# Side-chain changes in a nanobody against a putative pre-16S rRNA nuclease

The nanobody covers one face of a helix near the C-terminus of a bacterial putative pre-16S rRNA nuclease, along with a neighbouring strand and loop. All structures and rankings here come from computational prediction, and none is measured experimentally.

Target: MRVLGIDYGERRIGVAISDPTGTFATPLPTLTRRRGKRPPMGALQALARDHGAIALIVGLPLAADGTETEWCAEVRRFGDRLGGSLELDVYYVDERMTSARAERVVRSLALPRRKREQKERVDAAAAALILQRWLDAGERRLR

Starting nanobody: EVQLVESGGGVVQPGGSLRLSCVASRISLDNSLMAWYRQTPGNQRDWLATIFLDFFPFYADSVKGRFTVSRDNAKNTVYLQMNSLRPEDTALYYCRDVFSDYWGQGTLVTVSS

In silico complex, binder last:
């Protein structure tokens, strides 16, 4: 049973997939979204289908005090729409306890333009870590 | 082909320390996502720590504060410093290059009085 992890950003969408036993997270290639365009739903649907995902794990970037921001509402709309189209359950996970999100933002701001490859790897690493922490917190919580 | 070789395992008493090494070949650690896992008999492997770039370590709650992951790019090596070891830390320890999904063969750590 595989699950797909998603770190939904404004321009880049990090994606990771679990192994069949639900133990390890592996990053997949980062997807990009052009400004003013809809999310790449077709590419995400293809990834979920090609890997046989049975659920979606979506990072939810809560504010420090635990409240949902306007961006969290966008993340929820995205995740609900993707899950509905795939007929998959969606689990939203709190990203506040993941230092990878905060450090990824700081590192992305400091990276020179010619290190775009490294920015994509940071996004992929973040998605893998979000999924890995979910798997570690409750192995096989799928249902 | 990537090769990962763990070493530094052994027998240690509770409260002791060990440093594990994972020597990598045919990859550049500058852009790698390296992780440590452990496995006890009859159980699935548990994630312990991940290091990305030179300065982004991440830890499972069960080892935070006791274990430290680091790397030395000149030696193409990732380390896991394990302190305040407990009998429940007894396991086979693996390193993994997450982007390539290569695993080492593991090094055994036994914590026993």
């Amino acid at each position: 049973m595989r699950v797909l992890g998603i770190d939904y950003g404004e321009r880049r969408i990090g994606v990771a997939i679990s192994d069949p036993t639900g133990t390890f997270a592996t990053p997949l290639p980062t997807l990009t979204r052009r400004r003013g365009k809809r999310p790449p739903m077709g590419a995400l649907q293809a990834l979920a289908r090609d890997h046989g995902a049975i659920a979606l794990i979506v990072g939810l970037p809560l504010a420090a005090d635990g409240t949902e921001t306007e961006w969290c509402a966008e993340v929820r709309r995205f995740g609900d729409r993707l899950g509905g189209s795939l007929e998959l359950d969606v689990y939203y996970v709190d990203e506040r306890m993941t230092s990878a999100r905060a450090e990824r933002v700081v590192r992305s701001l400091a990276l020179p333009r010619r290190k775009r490859e490294q920015k994509e790897r940071v996004d992929a690493a973040a998605a893998a870590l979000i999924l890995q922490r979910w798997l570690d917190a409750g192995e096989r919580r799928l249902r | 082909e990537v090769q990962l070789v763990e070493s530094g395992g052994g027998v240690v008493q509770p409260g002791g320390s060990l440093r594990l090494s994972c020597v990598a070949s045919r990859i550049s650690l500058d852009n790698s996502l390296m992780a440590w896992y452990r496995q006890t008999p009859g159980n699935q492997r548990d994630w312990l720590a991940t290091i990305f770039l030179d300065f982004f370590p991440f830890y499972a709650d069960s080892v935070k504060g006791r274990f430290t992951v680091s790397r030395d790019n000149a030696k193409n090596t990732v380390y896991l410093q394990m302190n305040s070891l407990r009998p429940e830390d007894t396991a086979l320890y693996y390193c993994r290059d997450v982007f390539s999904d290569y695993w080492g063969q593991g090094t055994l750590v036994t914590v026993s009085s």

Numbering is sequential along each chain, with no antibody scheme applied. Changes are always to the nanobody, and target residues are labelled as such. Each trial is made from and compared with the current lead, initially the starting design.

## Trial 1

Phe52 to Ser with Phe99 to Tyr ranks far lower. In the current lead, Phe52 (CDR2) lies against target Arg121, Val122 and Ala125, and Phe99 (CDR3) against target Pro27 and Arg121. The variant cannot be placed reliably. Losing a ring or adding a hydroxyl could each disturb this largely nonpolar contact.

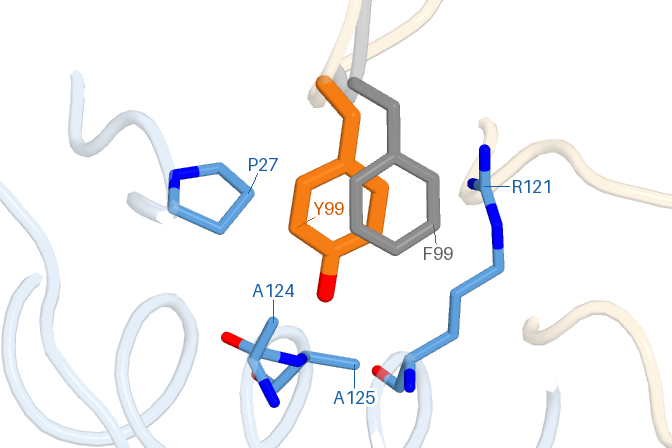
Phe99 to Tyr, overlaid on the earlier pose near target Pro27, Arg121, Ala124 and Ala125, with the old side chain gray, the new one orange and target residues blue. Only one of the repeated predictions is pictured each time, with dashes for its possible hydrogen bonds; the text follows the consensus of the predictions, so the two can differ.

## Trial 2

Phe55 to Glu with Asp101 to Asn ranks higher and becomes the current lead. Phe55 (CDR2) touches target Arg107, whereas Glu55 has no consistent partner. In CDR3, Asp101 grazes target Thr26, and Asn101 also brushes target Phe24.

The pose shifts: framework Tyr37 settles against target Gln132, while target Arg101 meets the nanobody's Phe58 and hydrogen-bonds to its Pro57 backbone. This repositioning may explain the gain, but neither change can be credited alone.

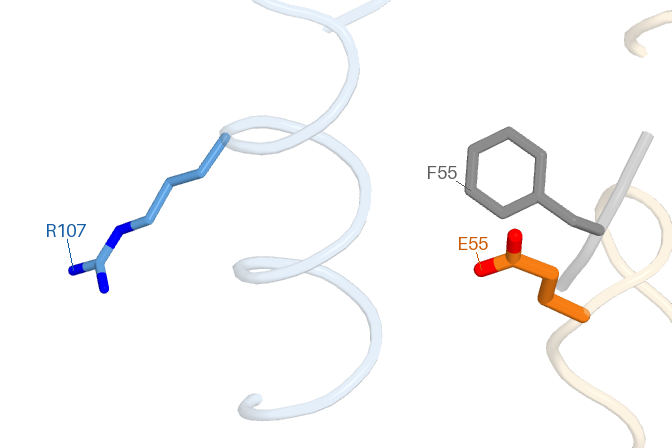
Phe55 to Glu, with target Arg107.

## Trial 3

Asp30 to His leaves the ranking about level and is not kept. Neither side chain at this CDR1 position makes steady contact with the target, which probably explains the indifference.

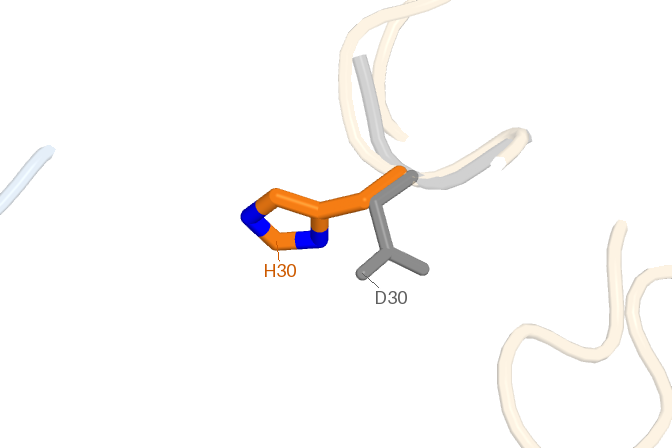
Asp30 to His, with no target residue close enough to draw.

## Trial 4

With Ser32 to Asp, the design ranks higher and takes over as the current lead. Ser32 (CDR1) only skims target Arg121, whereas the Asp carboxylate forms a salt bridge with it. Phe99 also gains contact with target Ala124. The charge pair plausibly outweighs the loss of a hydrogen bond between the nanobody's Asn31 backbone and the same arginine.

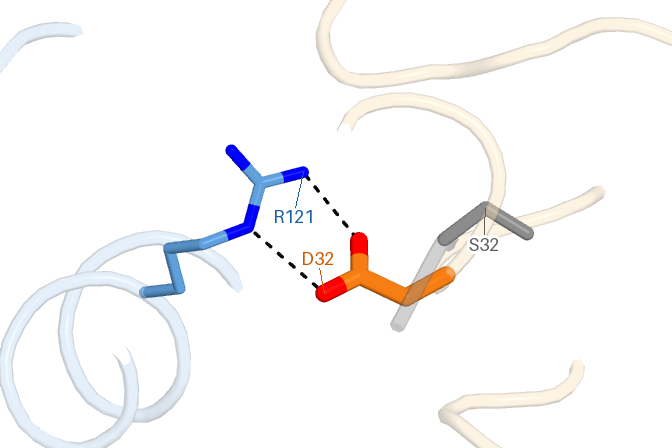
Ser32 to Asp, with target Arg121.

## Trial 5

Combining Asp32 to Glu, Phe52 to Leu and Phe99 to Asn gives a far lower rank. No dependable pose emerges. Glu keeps the charge but may overreach the salt bridge, and Leu offers target Val122 and Ala125 less surface than Phe. Polar Asn seems ill suited to the site Phe99 fills among target Pro27, Arg121, Ala124 and Ala125. The effects cannot be separated.

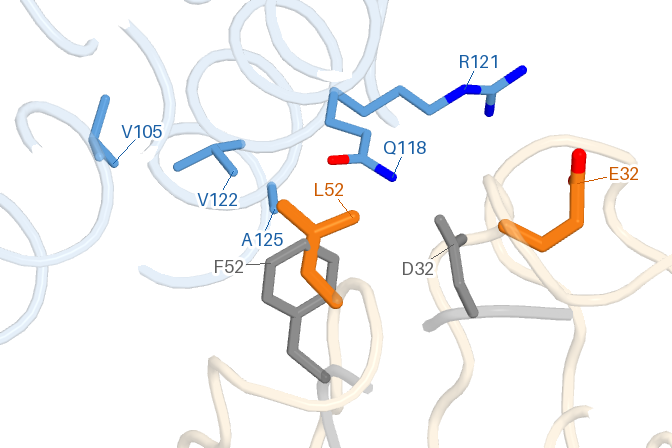
Phe52 to Leu and Asp32 to Glu, with target Val105, Gln118, Arg121, Val122 and Ala125.

## Trial 6

Asp32 to Trp plus Phe99 to Tyr ranks far below the current lead. The variant's placement is uncertain. Trp cannot form the salt bridge to target Arg121, and Tyr brings a hydroxyl toward the target's proline and alanines. Either could be responsible.

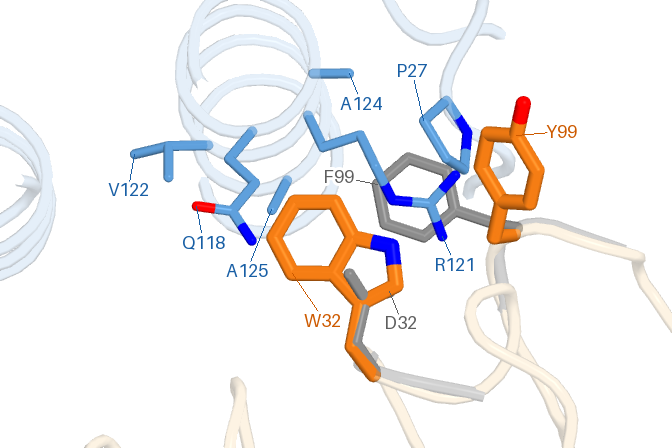
Phe99 to Tyr and Asp32 to Trp, overlaid on the earlier pose near target Pro27, Arg121, Ala124 and Ala125.

## Trial 7

Together, Phe56 to Ile, Arg96 to Ser and Phe99 to Met rank much lower. In the current lead, Phe56 (CDR2) rests against target Arg101, Arg104 and Val105. Arg96 (CDR3) lies along target Phe24 and hydrogen-bonds to target Thr26 and the backbone of target Ala25. Ser is probably too short for these bonds, and two aromatic rings are lost as well. The prediction yields no trustworthy complex.

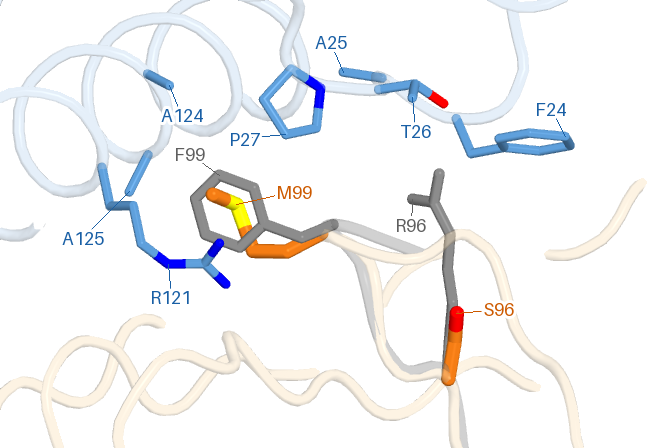
Phe99 to Met and Arg96 to Ser, overlaid on the earlier pose near target Phe24 to Pro27 and Arg121.

## Trial 8

Asn101 to Ala ranks lower. Asn101 lightly touches target Phe24 and Thr26, while Ala makes no lasting contact. The Asn31 backbone regains its hydrogen bond to target Arg121 without rescuing the design. Such faint contacts hardly explain the drop, so Asn may also help shape CDR3.

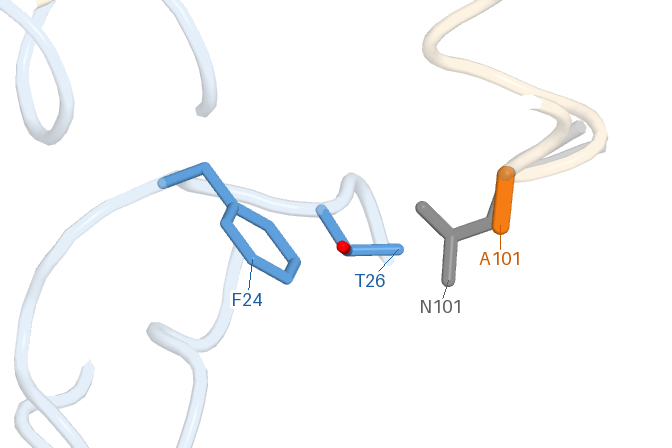
Asn101 to Ala, with target Phe24 and Thr26.

## Trial 9

A far lower rank follows Asp32 to Glu with Phe99 to Asp. The model finds no convincing arrangement. Replacing the ring with a carboxylate beside target Pro27, Ala124 and Ala125 is a likely cause, although lengthening the acid that pairs with target Arg121 may contribute.

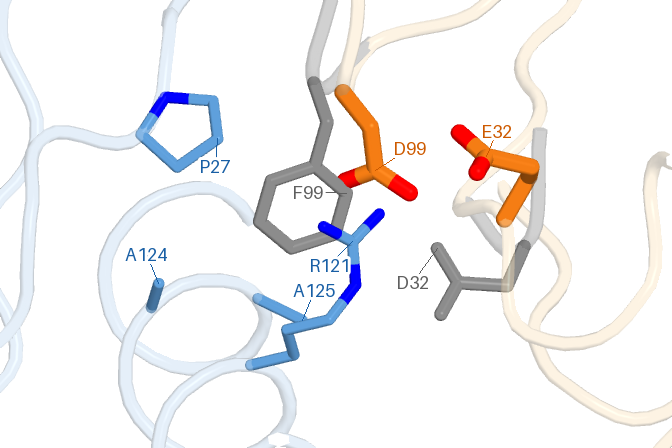
Phe99 to Asp and Asp32 to Glu, overlaid on the earlier pose near target Pro27, Arg121, Ala124 and Ala125.

## Trial 10

Leu33 to Gly with Asn101 to Trp also ranks far lower. Gly removes the CDR1 side chain that covers target Ala125, and Trp may crowd target Phe24 and Thr26. With the pose unresolved, both explanations remain tentative.

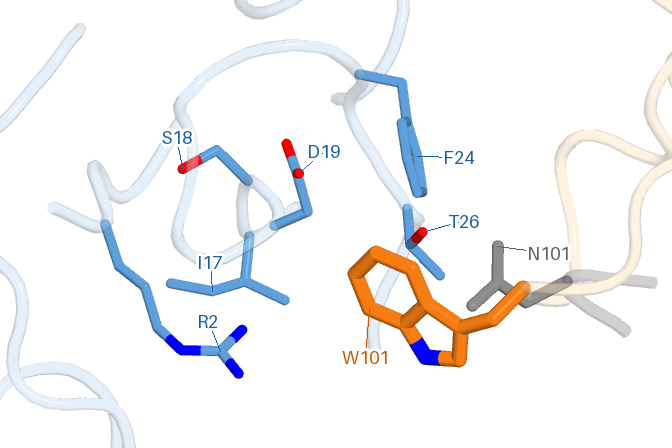
Asn101 to Trp, with target residues including Asp19, Phe24 and Thr26.

## Trial 11

Asp30 to His, Leu33 to Met and Phe58 to Val together rank higher, and all pass into the current lead. Position 30 grazes target Arg121 both before and after. Met33 keeps Leu's contact with target Ala125 and extends to target Leu129. In CDR2, Val58 retains Phe's contact with target Leu129 but exchanges target Arg101 for Arg133.

Because His30 alone made little difference earlier, a better nonpolar fit around target Leu129 is the likelier explanation, though neither Met33 nor Val58 is tested alone.

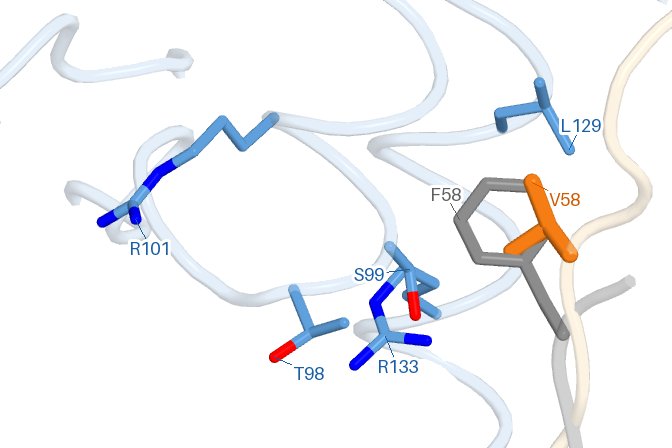
Phe58 to Val, with target residues including Arg101, Leu129 and Arg133.

## Trial 12

Phe52 to Tyr with Glu55 to Lys ranks about the same, so the current lead stands. Tyr52 preserves the ring's contacts with target Val122 and Ala125 and adds target Val105. Neither Glu55 nor Lys55 engages the target consistently. Position 52 appears to have room for a hydroxyl, and charge at 55 seems to matter little.

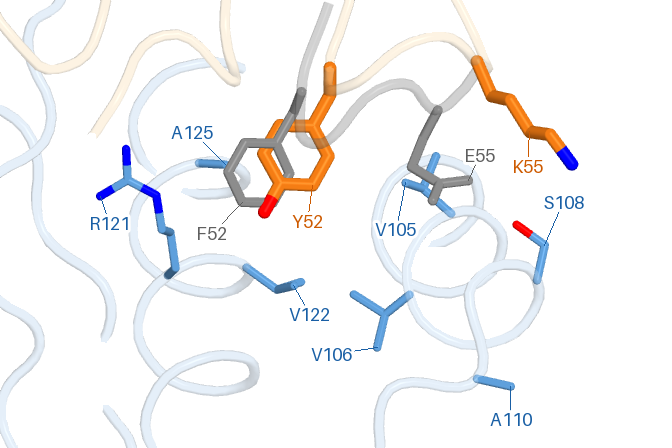
Phe52 to Tyr and Glu55 to Lys, with target residues including Val105, Val122 and Ala125.

## Trial 13

The design carrying Thr50 to Ile, Tyr59 to Asp and Arg96 to Lys ranks far lower. In the current lead's CDR2, Thr50 contacts target Leu129, and Tyr59 just reaches target Arg133. Lys keeps the charge of Arg96 but may not reproduce its guanidinium's hydrogen bonds to target Ala25 and Thr26. The variant has no reliable pose, and the cause is not isolated.

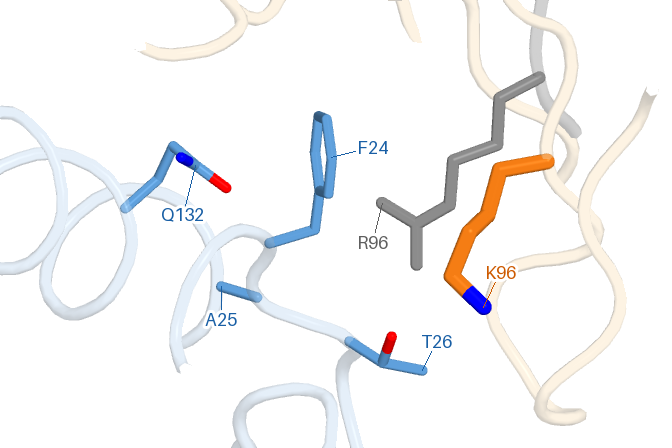
Arg96 to Lys, with target Phe24, Ala25, Thr26 and Gln132.

## Trial 14

Phe99 to Tyr, on its own, ranks far lower. Tyr still meets target Pro27 and Arg121 and hydrogen-bonds to that arginine's backbone, but loses target Ala124 and Ala125. Phe52 trades target Val122 for Leu129, which Val58 no longer touches.

The hydroxyl apparently unseats the ring and disturbs neighbouring contacts, at a cost the new bond does not repay. This change could also account for trials 1 and 6.

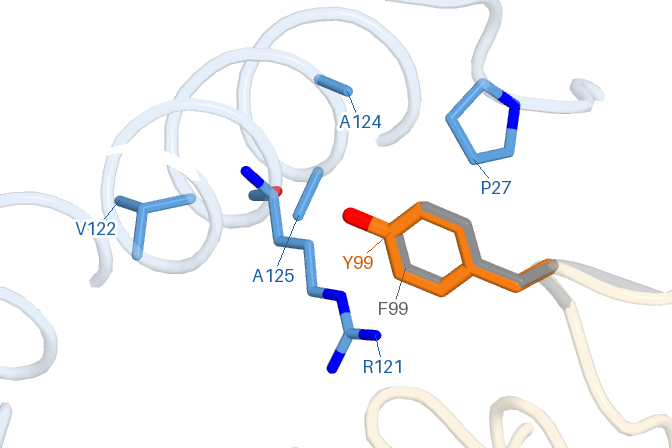
Phe99 to Tyr, with target Pro27, Arg121, Val122, Ala124 and Ala125.

## Trial 15

Arg96 to Tyr paired with Val98 to Tyr ranks much lower. The pair removes the arginine that hydrogen-bonds to the target strand and puts a bulky ring where Val98 (CDR3) meets target Pro27. Lost bonds or crowding could explain why no credible pose results.

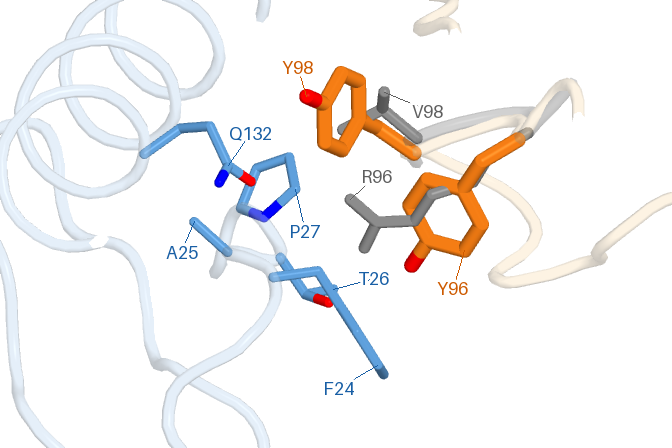
Val98 to Tyr and Arg96 to Tyr, overlaid on the earlier pose near target Phe24 to Pro27 and Gln132.

## What the predictions favor

The best design is that of trial 11, which carries His30, Asp32, Met33, Glu55, Val58 and Asn101. It ranks far higher than the start, with a confidently predicted interface.

Final nanobody: EVQLVESGGGVVQPGGSLRLSCVASRISLHNDMMAWYRQTPGNQRDWLATIFLDEFPVYADSVKGRFTVSRDNAKNTVYLQMNSLRPEDTALYYCRDVFSNYWGQGTLVTVSS

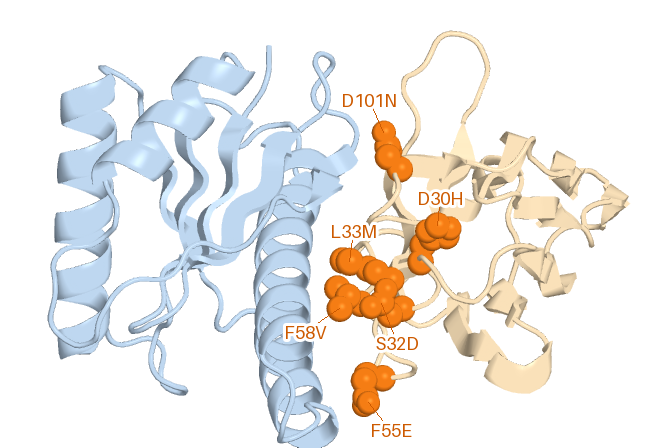
The final complex, with the target pale blue, the nanobody pale orange and side chains differing from the start as orange spheres.

Along the target helix, the predictions favor Phe99 against target Pro27, Ala124 and Ala125, with Asp32 pairing with target Arg121. They favor an aromatic ring at 52 over target Val122 and Ala125, and the combination of Met33 and Val58 around target Leu129.

At the target strand, they favor keeping Arg96 for its hydrogen bonds, compact Val98 beside target Pro27, and Asn over Ala at 101. The framework, never varied, completes the modelled interface: Tyr37 and Trp103 cover target Phe24, Gln44 hydrogen-bonds to the target Thr21 backbone, and Trp47 lies against target Gln132, Arg133 and Asp136.

The clearest change to avoid is Tyr at 99. Every other replacement of Phe99, Arg96 or the salt-bridging Asp32 also ranks far lower, though always alongside other changes. Positions 30 and 55 appear the most tolerant.